# Fitting a minibinder to a bacterial transferase

The surface this binder covers is a patch of loops on a bacterial transferase, where glycines and small polar side chains lie among prolines and aliphatic residues. The binder is an 88-residue miniprotein that meets the patch with helices, a strand and loops of its own.

Target sequence: MRDIIILGAGGLARETAFLIDEINRHSATWTILGFADADERSLGAQIGKHKIICTEDSLLEMKVAAAIGIGDPKTLAKITARLQDRPNVSFPNLVHPNVVWDRERIEMGEGNIVCAGSIFTTDIRIGSFNFFNLNCTYGHDIRIASHCVFNPGINLSGGVEIGSRCLIGTGATILQYLTIGDDVTVGAGSVVTKSVASGTTVIGIPAKPLAPKDERA

Starting binder sequence: SDDDDDDVDLDALSVEELEQRATNAIAALLAILARGTDYGDEDMAEIERLVNRIEALYDALAARGIKTYVKVTGVGISDVEVIFEPIN

Computed backbone of the complex, before any changes:
Amino acid sequence: MRDIIILGAGGLARETAFLIDEINRHSATWTILGFADADERSLGAQIGKHKIICTEDSLLEMKVAAAIGIGDPKTLAKITARLQDRPNVSFPNLVHPNVVWDRERIEMGEGNIVCAGSIFTTDIRIGSFNFFNLNCTYGHDIRIASHCVFNPGINLSGGVEIGSRCLIGTGATILQYLTIGDDVTVGAGSVVTKSVASGTTVIGIPAKPLAPKDERA
Amino acid sequence: SDDDDDDVDLDALSVEELEQRATNAIAALLAILARGTDYGDEDMAEIERLVNRIEALYDALAARGIKTYVKVTGVGISDVEVIFEPIN
């Protein structure tokens, strides 16, 4: 059994712990040491049958596997940039045993989390540190870069390409052969019918761009 | 094929009728999308027709001061509610 720490203390971190429990029920693989959080004040807090045992910075000093259960793509990218320079921390892919997929025709980097009920078809290429939440479908020939968060109930049609640091909202659908740039947000329940430029937020049925906002003005 | 919305002057409809037609067109679109992740030429043509109809209904509603958006009610593709609100 290999030791693993889950980064984050919120809902996706708890879902990641559940995912690991399901993996272990199928084939005993992981010992969850506990959670890591950014806030030292949360050390020792109970989360289910586990505790927050360290900070994210403490992982830099440990030899351990880590899973990043964080639902904000920018935060996900920042944390992984700090941790990827440390050879003592590894980032396994965590895939629910009930995921349906053409395993031999799917390429996947590291640190991806793939939750229950998801269906990946064939000829798919996936980068690193993506969070694929519950009950999603991924068509053939999909390309996904890195640090993306796919919320529950999403349908990606065949031939879709998605850049890095995208957030795809609950229940969204992206039609076939569209290109989604980097740093895109797709609002929950949206139907994306046209390619979306980097840095754009789209929402609705059909999805329409919102004007990019300046940061705090 | 014939479509009731293609034959109707949207400016002649009430707000309630426009809202119902938008809700129905969105439901029809989602029903097609729920059947799979890879659509043939006939399905893509119908998707495009429904998208154009929805956009025309949105424009007609906006001309009446009504904005339209989608609220998620669950995790399935059809688990949405269409919301109509005054544009302030």
């Amino acid at each position: 059994m290999r030791d693993i720490i889950i980064l984050g203390a919120g809902g996706l971190a708890r879902e990641t712990a559940f995912l690991i429990d399901e993996i272990n029920r199928h084939s005993a693989t992981w010992t969850i040491l506990g959670f890591a959080d950014a806030d030292e004040r949360s050390l020792g807090a109970q989360i289910g049958k586990h505790k927050i045992i360290c900070t994210e910075d403490s992982l830099l000093e440990m030899k351990v596997a880590a899973a990043i259960g964080i639902g904000d793509p920018k935060t996900l990218a920042k944390i992984t940039a700090r941790l990827q320079d440390r050879p003592n921390v590894s980032f396994p892919n965590l895939v629910h045993p009930n995921v349906v997929w053409d395993r031999e025709r799917i390429e996947m980097g590291e640190g991806n989390i793939v939750c229950a009920g998801s269906i990946f078809t064939t000829d798919i290429r996936i980068g690193s540190f993506n969070f694929f939440n519950l009950n999603c479908t991924y068509g053939h020939d999909i390309r996904i870069a890195s640090h993306c968060v796919f919320n529950p109930g999403i349908n990606l049609s065949g031939g879709v390409e998605i850049g890095s640091r995208c957030l795809i909202g609950t229940g969204a659908t992206i039609l076939q052969y569209l290109t989604i740039g980097d740093d895109v947000t797709v609002g929950a329940g949206s139907v994306v019918t046209k390619s979306v430029a980097s840095g754009t937020t789209v929402i609705g049925i059909p999805a329409k761009p919102l004007a990019p906002k300046d940061e705090r003005a | 094929s014939d479509d009731d919305d293609d034959d109707v002057d949207l400016d002649a409809l009430s707000v309630e009728e426009l809202e119902q037609r938008a809700t129905n067109a969105i439901a029809a679109l989602l029903a097609i999308l729920a059947r799979g992740t890879d659509y043939g030429d006939e399905d893509m043509a119908e998707i495009e027709r429904l998208v154009n109809r929805i956009e025309a209904l949105y424009d007609a509603l906006a001309a009446r001061g009504i904005k339209t958006y989608v609220k998620v009610t669950g995790v399935g593709i059809s688990d949405v509610e269409v919301i109509f609100e005054p544009i302030n």

All structures and effects on binding here are computed, not measured. Each round makes several replacements together in the running best, which begins as the starting design. Residues named with numbers up to 88 are the binder's, and those above 100 are the target's.

1. Q: Do p.Thr37Ile and p.Val75Ala improve or worsen predicted binding? A: Neither; they look neutral, and the running best stays. In a binder loop, Thr37 makes a backbone-to-backbone hydrogen bond with target Gly158. Isoleucine keeps that bond and adds contact with target Thr137 and Gly139. In another loop, shrinking Val75 gives up target Pro152, leaving alanine only grazing Gly153, Thr170 and Gly171. A gain in one loop may offset a loss in the other.

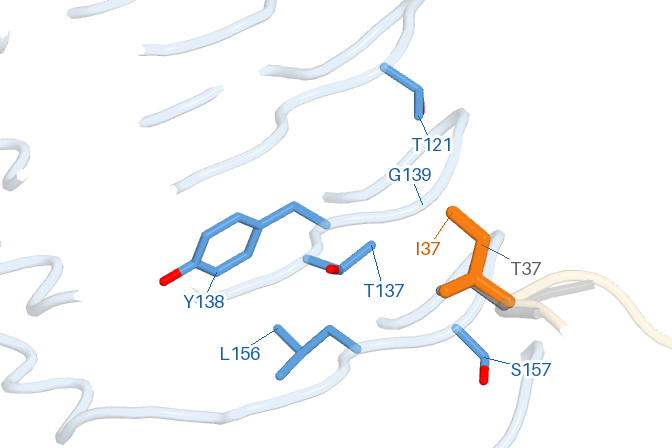
Close-up of p.Thr37Ile, with the old side chain gray, the new one orange, and target residues including Thr137 and Gly139 blue. Dashes in these pictures mark polar contacts in a single prediction; only those that persist from model to model count as bonds in the text.

2. Q: Do p.Glu55Asp and p.Val72Leu impair binding? A: No; predicted binding is left intact, though the pair is not carried forward. On helix 3, the shorter aspartate preserves the salt bridge to target Lys208 but no longer rests against Pro206. On strand 1, leucine reaches beyond target Ala188 to Thr170 and Gly189, while elsewhere binder Asp38 loses its packing with target His140. The larger strand side chain brings no net benefit in this combination.

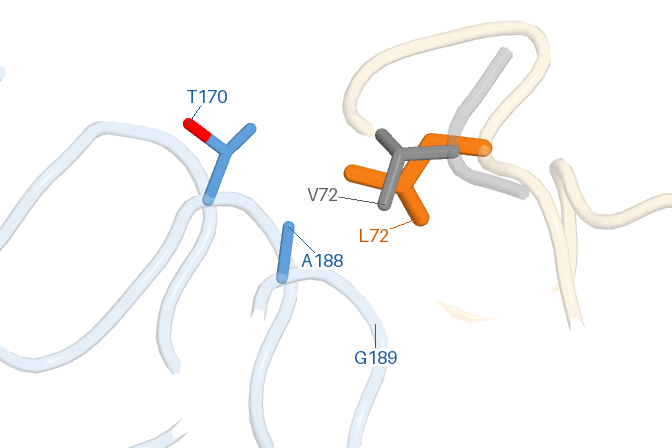
Close-up of p.Val72Leu with target Thr170, Ala188 and Gly189.

3. Q: Does binding survive p.Leu30Phe, p.Thr37Phe and p.Gly74Asp intact? A: No, it is predicted to weaken, and the set is dropped. Phe30 on helix 2 keeps target Ile205 and adds Val191. Phe37 retains the backbone bond and spreads over target Thr121, Thr137, Gly139 and Ser157. Loop residue Gly74 only brushes target Thr170, and aspartate there finds no steady partner. The added contacts do not explain the decline; bulky rings or the loss of a flexible glycine might.

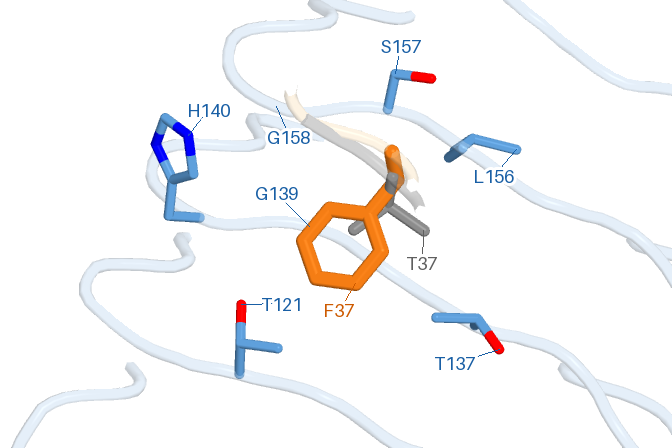
Close-up of p.Thr37Phe with target residues including Thr121, Thr137, Gly139 and Ser157.

4. Q: Do p.Ile26Ser, p.Leu33Ile and p.Ile54Leu help or hurt? A: Neither; modelled binding is about the same, so none is kept. On helix 2, serine gives up most of Ile26's contact with target Ile205, while Ile33 adds target Leu175 to Thr173 and Val191. On helix 3, Leu54 settles against target Ile205 and Pro206, which isoleucine hardly reaches. Binder Tyr39 and Ile47 also gain Leu175, and Val70 gains Gly204. These additions may compensate for the hydrophobic cover that serine cannot supply.

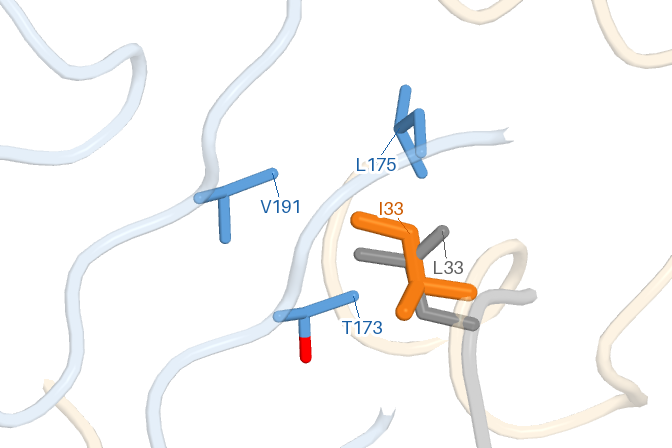
Close-up of p.Leu33Ile with target Thr173, Leu175 and Val191.

5. Q: Do p.Leu57Ile, p.Val70Ile and p.Val72Ala impair binding? A: No, they improve predicted binding, and all three enter the running best. On strand 1, Ile70 keeps target Ile205 and, with an extra carbon, reaches Gly204, while Ala72 still meets Ala188. Position 57 on helix 3 has no steady target contact before or after. Binder Val75 gains target Thr170 as Leu33 loses Thr173. Redistributing bulk may seat the strand better, but no single replacement can take the credit.

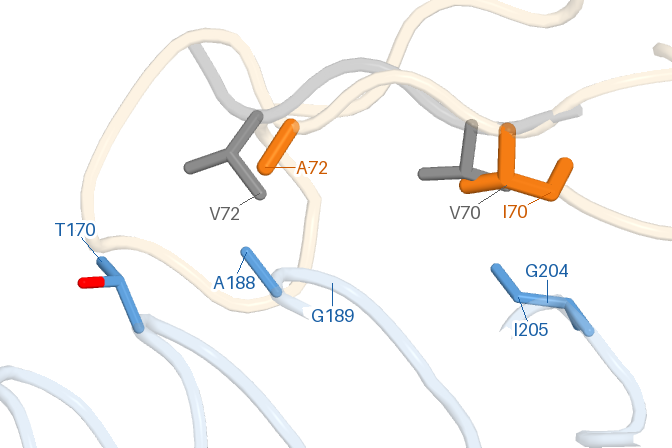
Close-up of p.Val70Ile and p.Val72Ala with target residues including Ala188, Gly204 and Ile205.

6. Q: Does binding survive p.Val51Ala, p.Glu55Asn and p.Tyr58Phe intact? A: No, it weakens sharply in the prediction, and the set is discarded. All three sit on helix 3. Ala51 and Asn55 still touch target Pro206, but neutral asparagine cannot form the salt bridge to Lys208. Phenylalanine lacks tyrosine's hydroxyl, loses the hydrogen bond to the backbone of target Ile205, and only skims that residue. Binder Thr37 also loses its bond to Gly158. These polar losses probably outweigh new packing by binder Ile47 and Ile54.

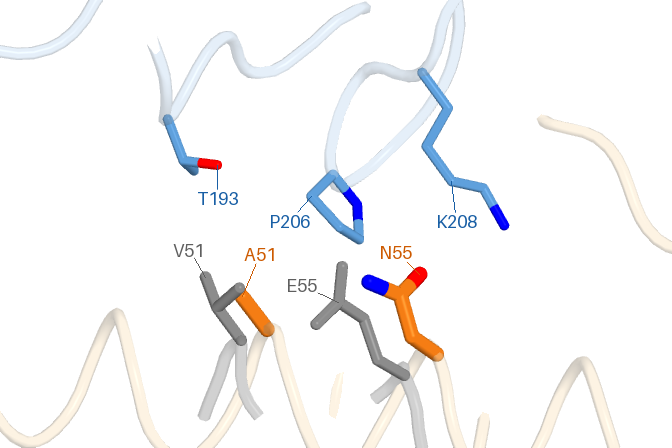
Close-up of p.Glu55Asn and p.Val51Ala with target Thr193, Pro206 and Lys208.

7. Q: Do p.Gly74Tyr and p.Val80Ser improve or worsen binding? A: They worsen predicted binding greatly, so the running best stands. Tyr74 lies against target Pro152, while its neighbour Val75 loses both Pro152 and Thr170, suggesting that the ring displaces a useful contact. On strand 2, Val80 lightly touches target Gly189 and Ile205, and serine keeps only the first. A polar residue there could also unsettle the binder's fold.

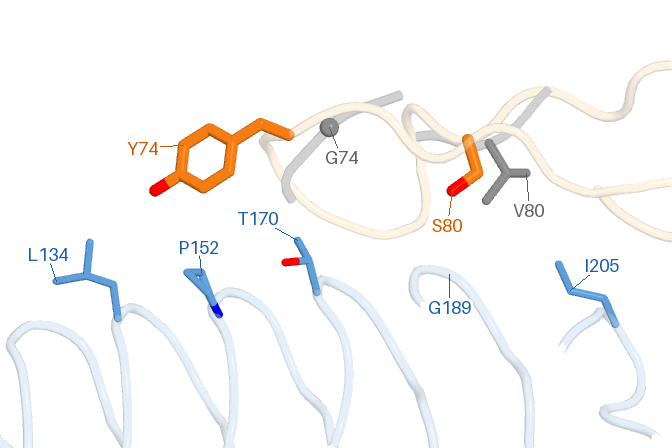
Close-up of p.Gly74Tyr and p.Val80Ser with target residues including Pro152, Thr170 and Gly189.

8. Q: Do p.Leu33Glu, p.Glu55Thr and p.Ile77Val impair binding? A: Yes, predicted binding is severely impaired, and none is kept. The binder cannot be placed reliably, so its new contacts are unknown. In the running best, Leu33 meets target Val191, Glu55 pairs with Lys208, and loop residue Ile77 grazes Asn155, Gly171 and Thr173. Putting a charge beside a valine and removing a salt bridge are both plausible costs.

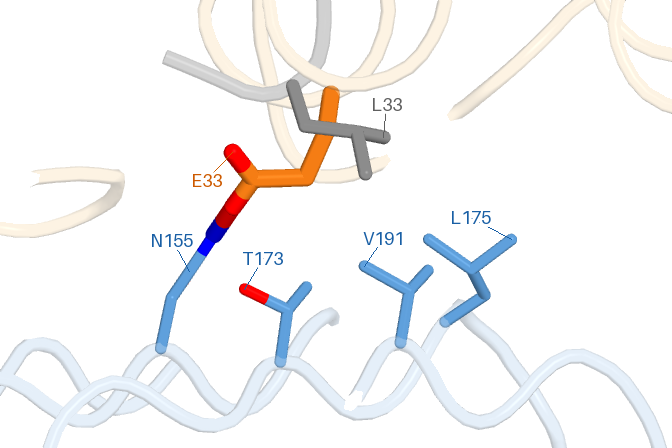
Close-up of p.Leu33Glu with target Asn155, Thr173, Leu175 and Val191.

9. Q: Does binding survive p.Asp38His and p.Val80Ile intact? A: Yes, it is predicted to hold about level, and the running best is unchanged. Like aspartate, histidine at loop position 38 hydrogen-bonds to target His140, and it also leans against His140 and Tyr177. Binder Thr37 gains target Gly139, while Ile80 remains marginal, just brushing Gly189. Position 38 apparently does not need a negative charge.

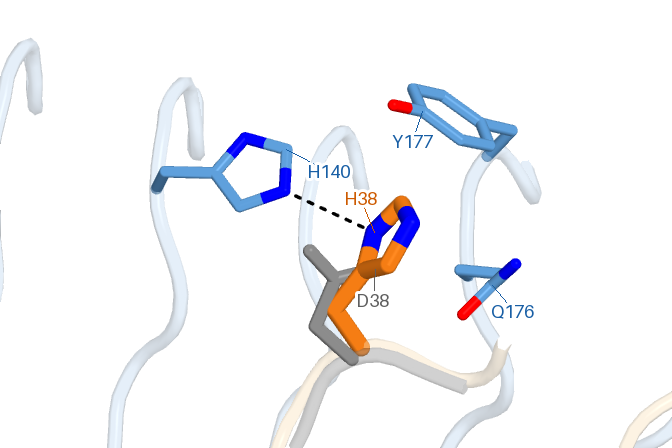
Close-up of p.Asp38His with target His140, Gln176 and Tyr177.

10. Q: Do p.Leu33Lys, p.Asp38Ser and p.Val80Leu help or hurt? A: They hurt modelled binding badly and are dropped. Lys33 leaves target Val191 to hydrogen-bond with Asn155, Thr173 and the backbone of Gly171. Ser38 loses the His140 bond, and Leu80 presses against Gly189. The binder shifts: Tyr39 and Met44 find new partners, but Ile26 leaves target Ile205, and the backbone bonds from Thr37 to Gly158 and Tyr39 to Gln176 break. New hydrogen bonds seem a poor trade for the original seating.

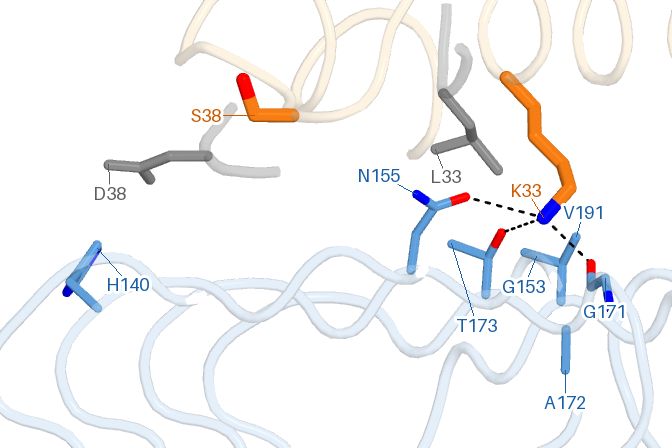
Close-up of p.Leu33Lys and p.Asp38Ser with target residues including His140, Asn155, Gly171 and Thr173.

11. Q: Do p.Leu33Ile, p.Glu55Ile and p.Ala72Gly impair binding? A: Yes, predicted binding is impaired, and the running best stays. Ile33 again spans target Thr173, Leu175 and Val191. Ile55 touches Pro206 and Lys208 but offers no charge for a salt bridge, and Gly72, lacking alanine's methyl, nearly loses Ala188. Since Ile33 is tolerated in round 4, the other two replacements are the likelier causes.

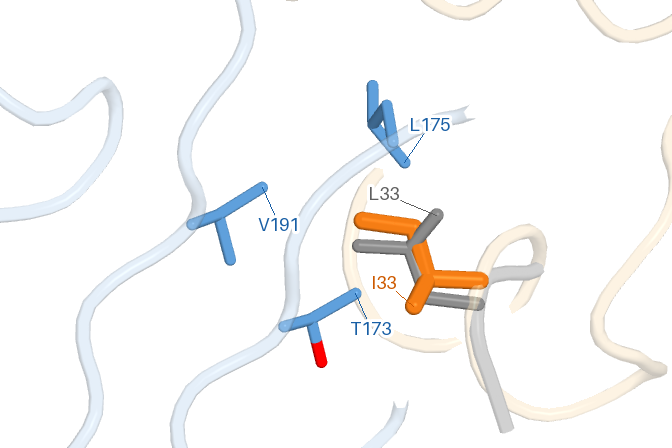
Close-up of p.Leu33Ile beside target Thr173, Leu175 and Val191.

12. Q: Does binding survive p.Val75Thr and p.Ser78Arg intact? A: Yes, and it is predicted to improve, so both join the running best. Threonine resembles valine in shape and keeps the same target partners, Pro152 and Thr170; its hydroxyl may suit this partly polar spot. Loop position 78 makes no steady target contact as either serine or arginine. Binder Leu33 gains target Leu175, but the contacts offer little further explanation and do not separate the two replacements.

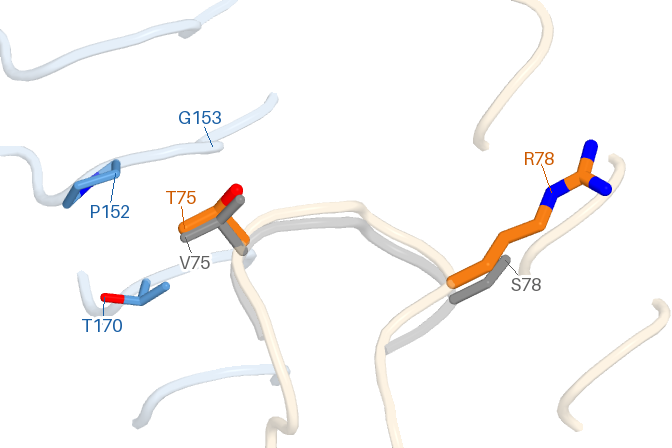
Close-up of p.Val75Thr and p.Ser78Arg with target Pro152, Gly153 and Thr170.

13. Q: Do p.Ile54Val, p.Glu55Lys and p.Ala72Thr improve or worsen binding? A: They worsen it in the prediction and are set aside. Val54 stays at the fringe of target Ile205 and Pro206, and Thr72 keeps Ala188. Lys55 still meets Pro206, but loses the Lys208 salt bridge and brings a positive charge near target Lys194. Trading attraction for repulsion is the simplest reading.

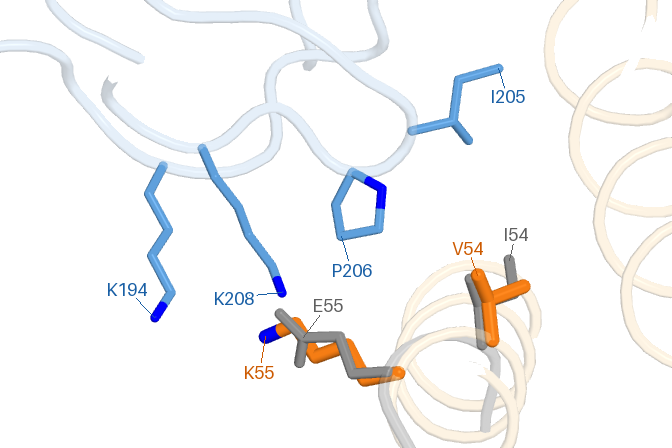
Close-up of p.Glu55Lys and p.Ile54Val with target Lys194, Ile205, Pro206 and Lys208.

14. Q: Do p.Tyr39His, p.Arg64Lys and p.Tyr69Gly impair binding? A: Yes, computed binding declines, and none is carried forward. At loop position 39, histidine keeps the backbone hydrogen bond to target Gln176 but loses the larger ring's packing there. Binder Ile70 gains target Gly189. Positions 64 on helix 3 and 69 on strand 1 have no steady target contact in either form, though glycine may loosen the strand that carries Ile70 and Ala72.

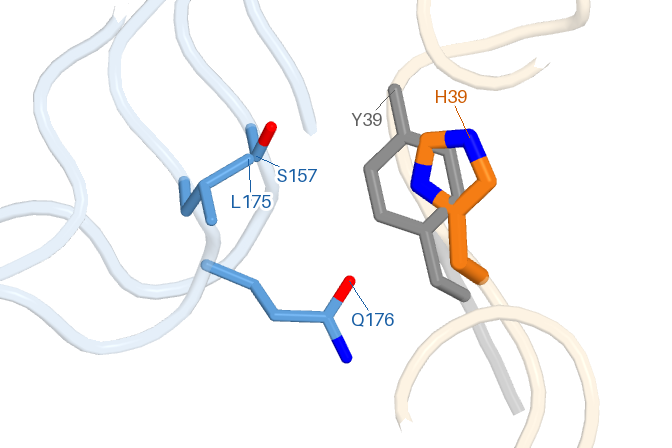
Close-up of p.Tyr39His with target Ser157, Leu175 and Gln176.

15. Q: Does binding survive p.Leu30Val and p.Thr37Tyr intact? A: No, it is expected to weaken, so the running best stands. The shorter Val30 scarcely reaches target Ile205. Tyr37 covers target Thr121, Thr137 and Gly139, but trades the Gly158 backbone bond for one to Ser157, and binder Leu33 loses Leu175. Either thinner hydrophobic cover or a reseated loop could be responsible.

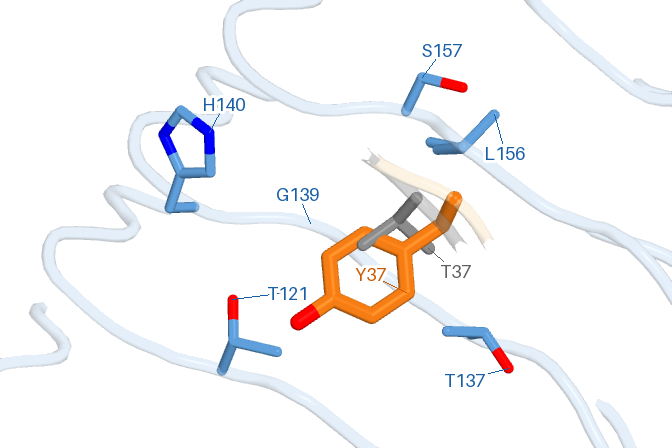
Close-up of p.Thr37Tyr with target residues including Thr121, Thr137, Gly139 and Ser157.

16. Q: Do p.Leu30Arg and p.Gly74Phe help or hurt? A: They hurt predicted binding and are not kept. Charged Arg30 gives up most of leucine's contact with target Ile205. Phe74 rests on target Thr170, but binder Thr75 loses Pro152 and Thr170, and Ile77 loses Thr173. Binder Leu33 picks up Thr173 and, with Gly36, gains backbone bonds to Asn155, apparently without making up the difference. As in round 7, a ring at 74 seems to displace its neighbour.

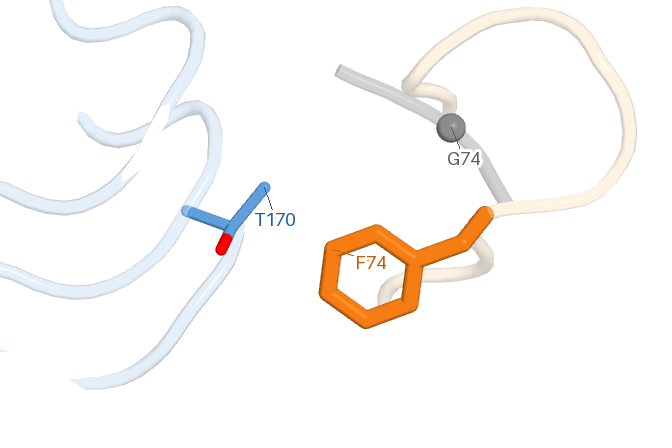
Close-up of p.Gly74Phe with target Thr170.

The overall best design comes from round 12 and carries p.Leu57Ile, p.Val70Ile, p.Val72Ala, p.Val75Thr and p.Ser78Arg. It is predicted to bind far better than the start, with a confidently modelled interface.

Final binder sequence: SDDDDDDVDLDALSVEELEQRATNAIAALLAILARGTDYGDEDMAEIERLVNRIEAIYDALAARGIKTYIKATGTGIRDVEVIFEPIN

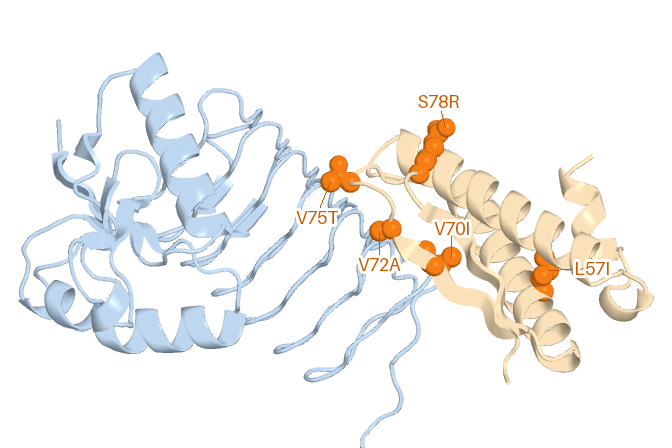
The whole final complex, with the target pale blue, the binder pale orange, and side chains that differ from the start as orange spheres.

The predictions favor a binder that surrounds target Ile205 and Pro206 with aliphatic side chains, here Ile26, Leu30, Val51 and Ile70, and offers leucine or isoleucine at 33 to target Leu175 and Val191. Around this they favor polar anchors: an acid at 55 for Lys208, Tyr58 for the Ile205 backbone, a modestly sized residue at 37 whose backbone pairs with Gly158, and Tyr39, alongside Met44, against Gln176. Compact Ala72 suits target Ala188, and Thr75 suits Pro152 and Thr170, with glycine kept at 74.

Because replacements come in groups, the warnings are inferences. The predictions disfavor a charge at 33, losing the acid at 55, moving away from leucine at 30, and aromatic rings at 37 or 74. On this surface they lean toward small adjustments that preserve the existing anchors.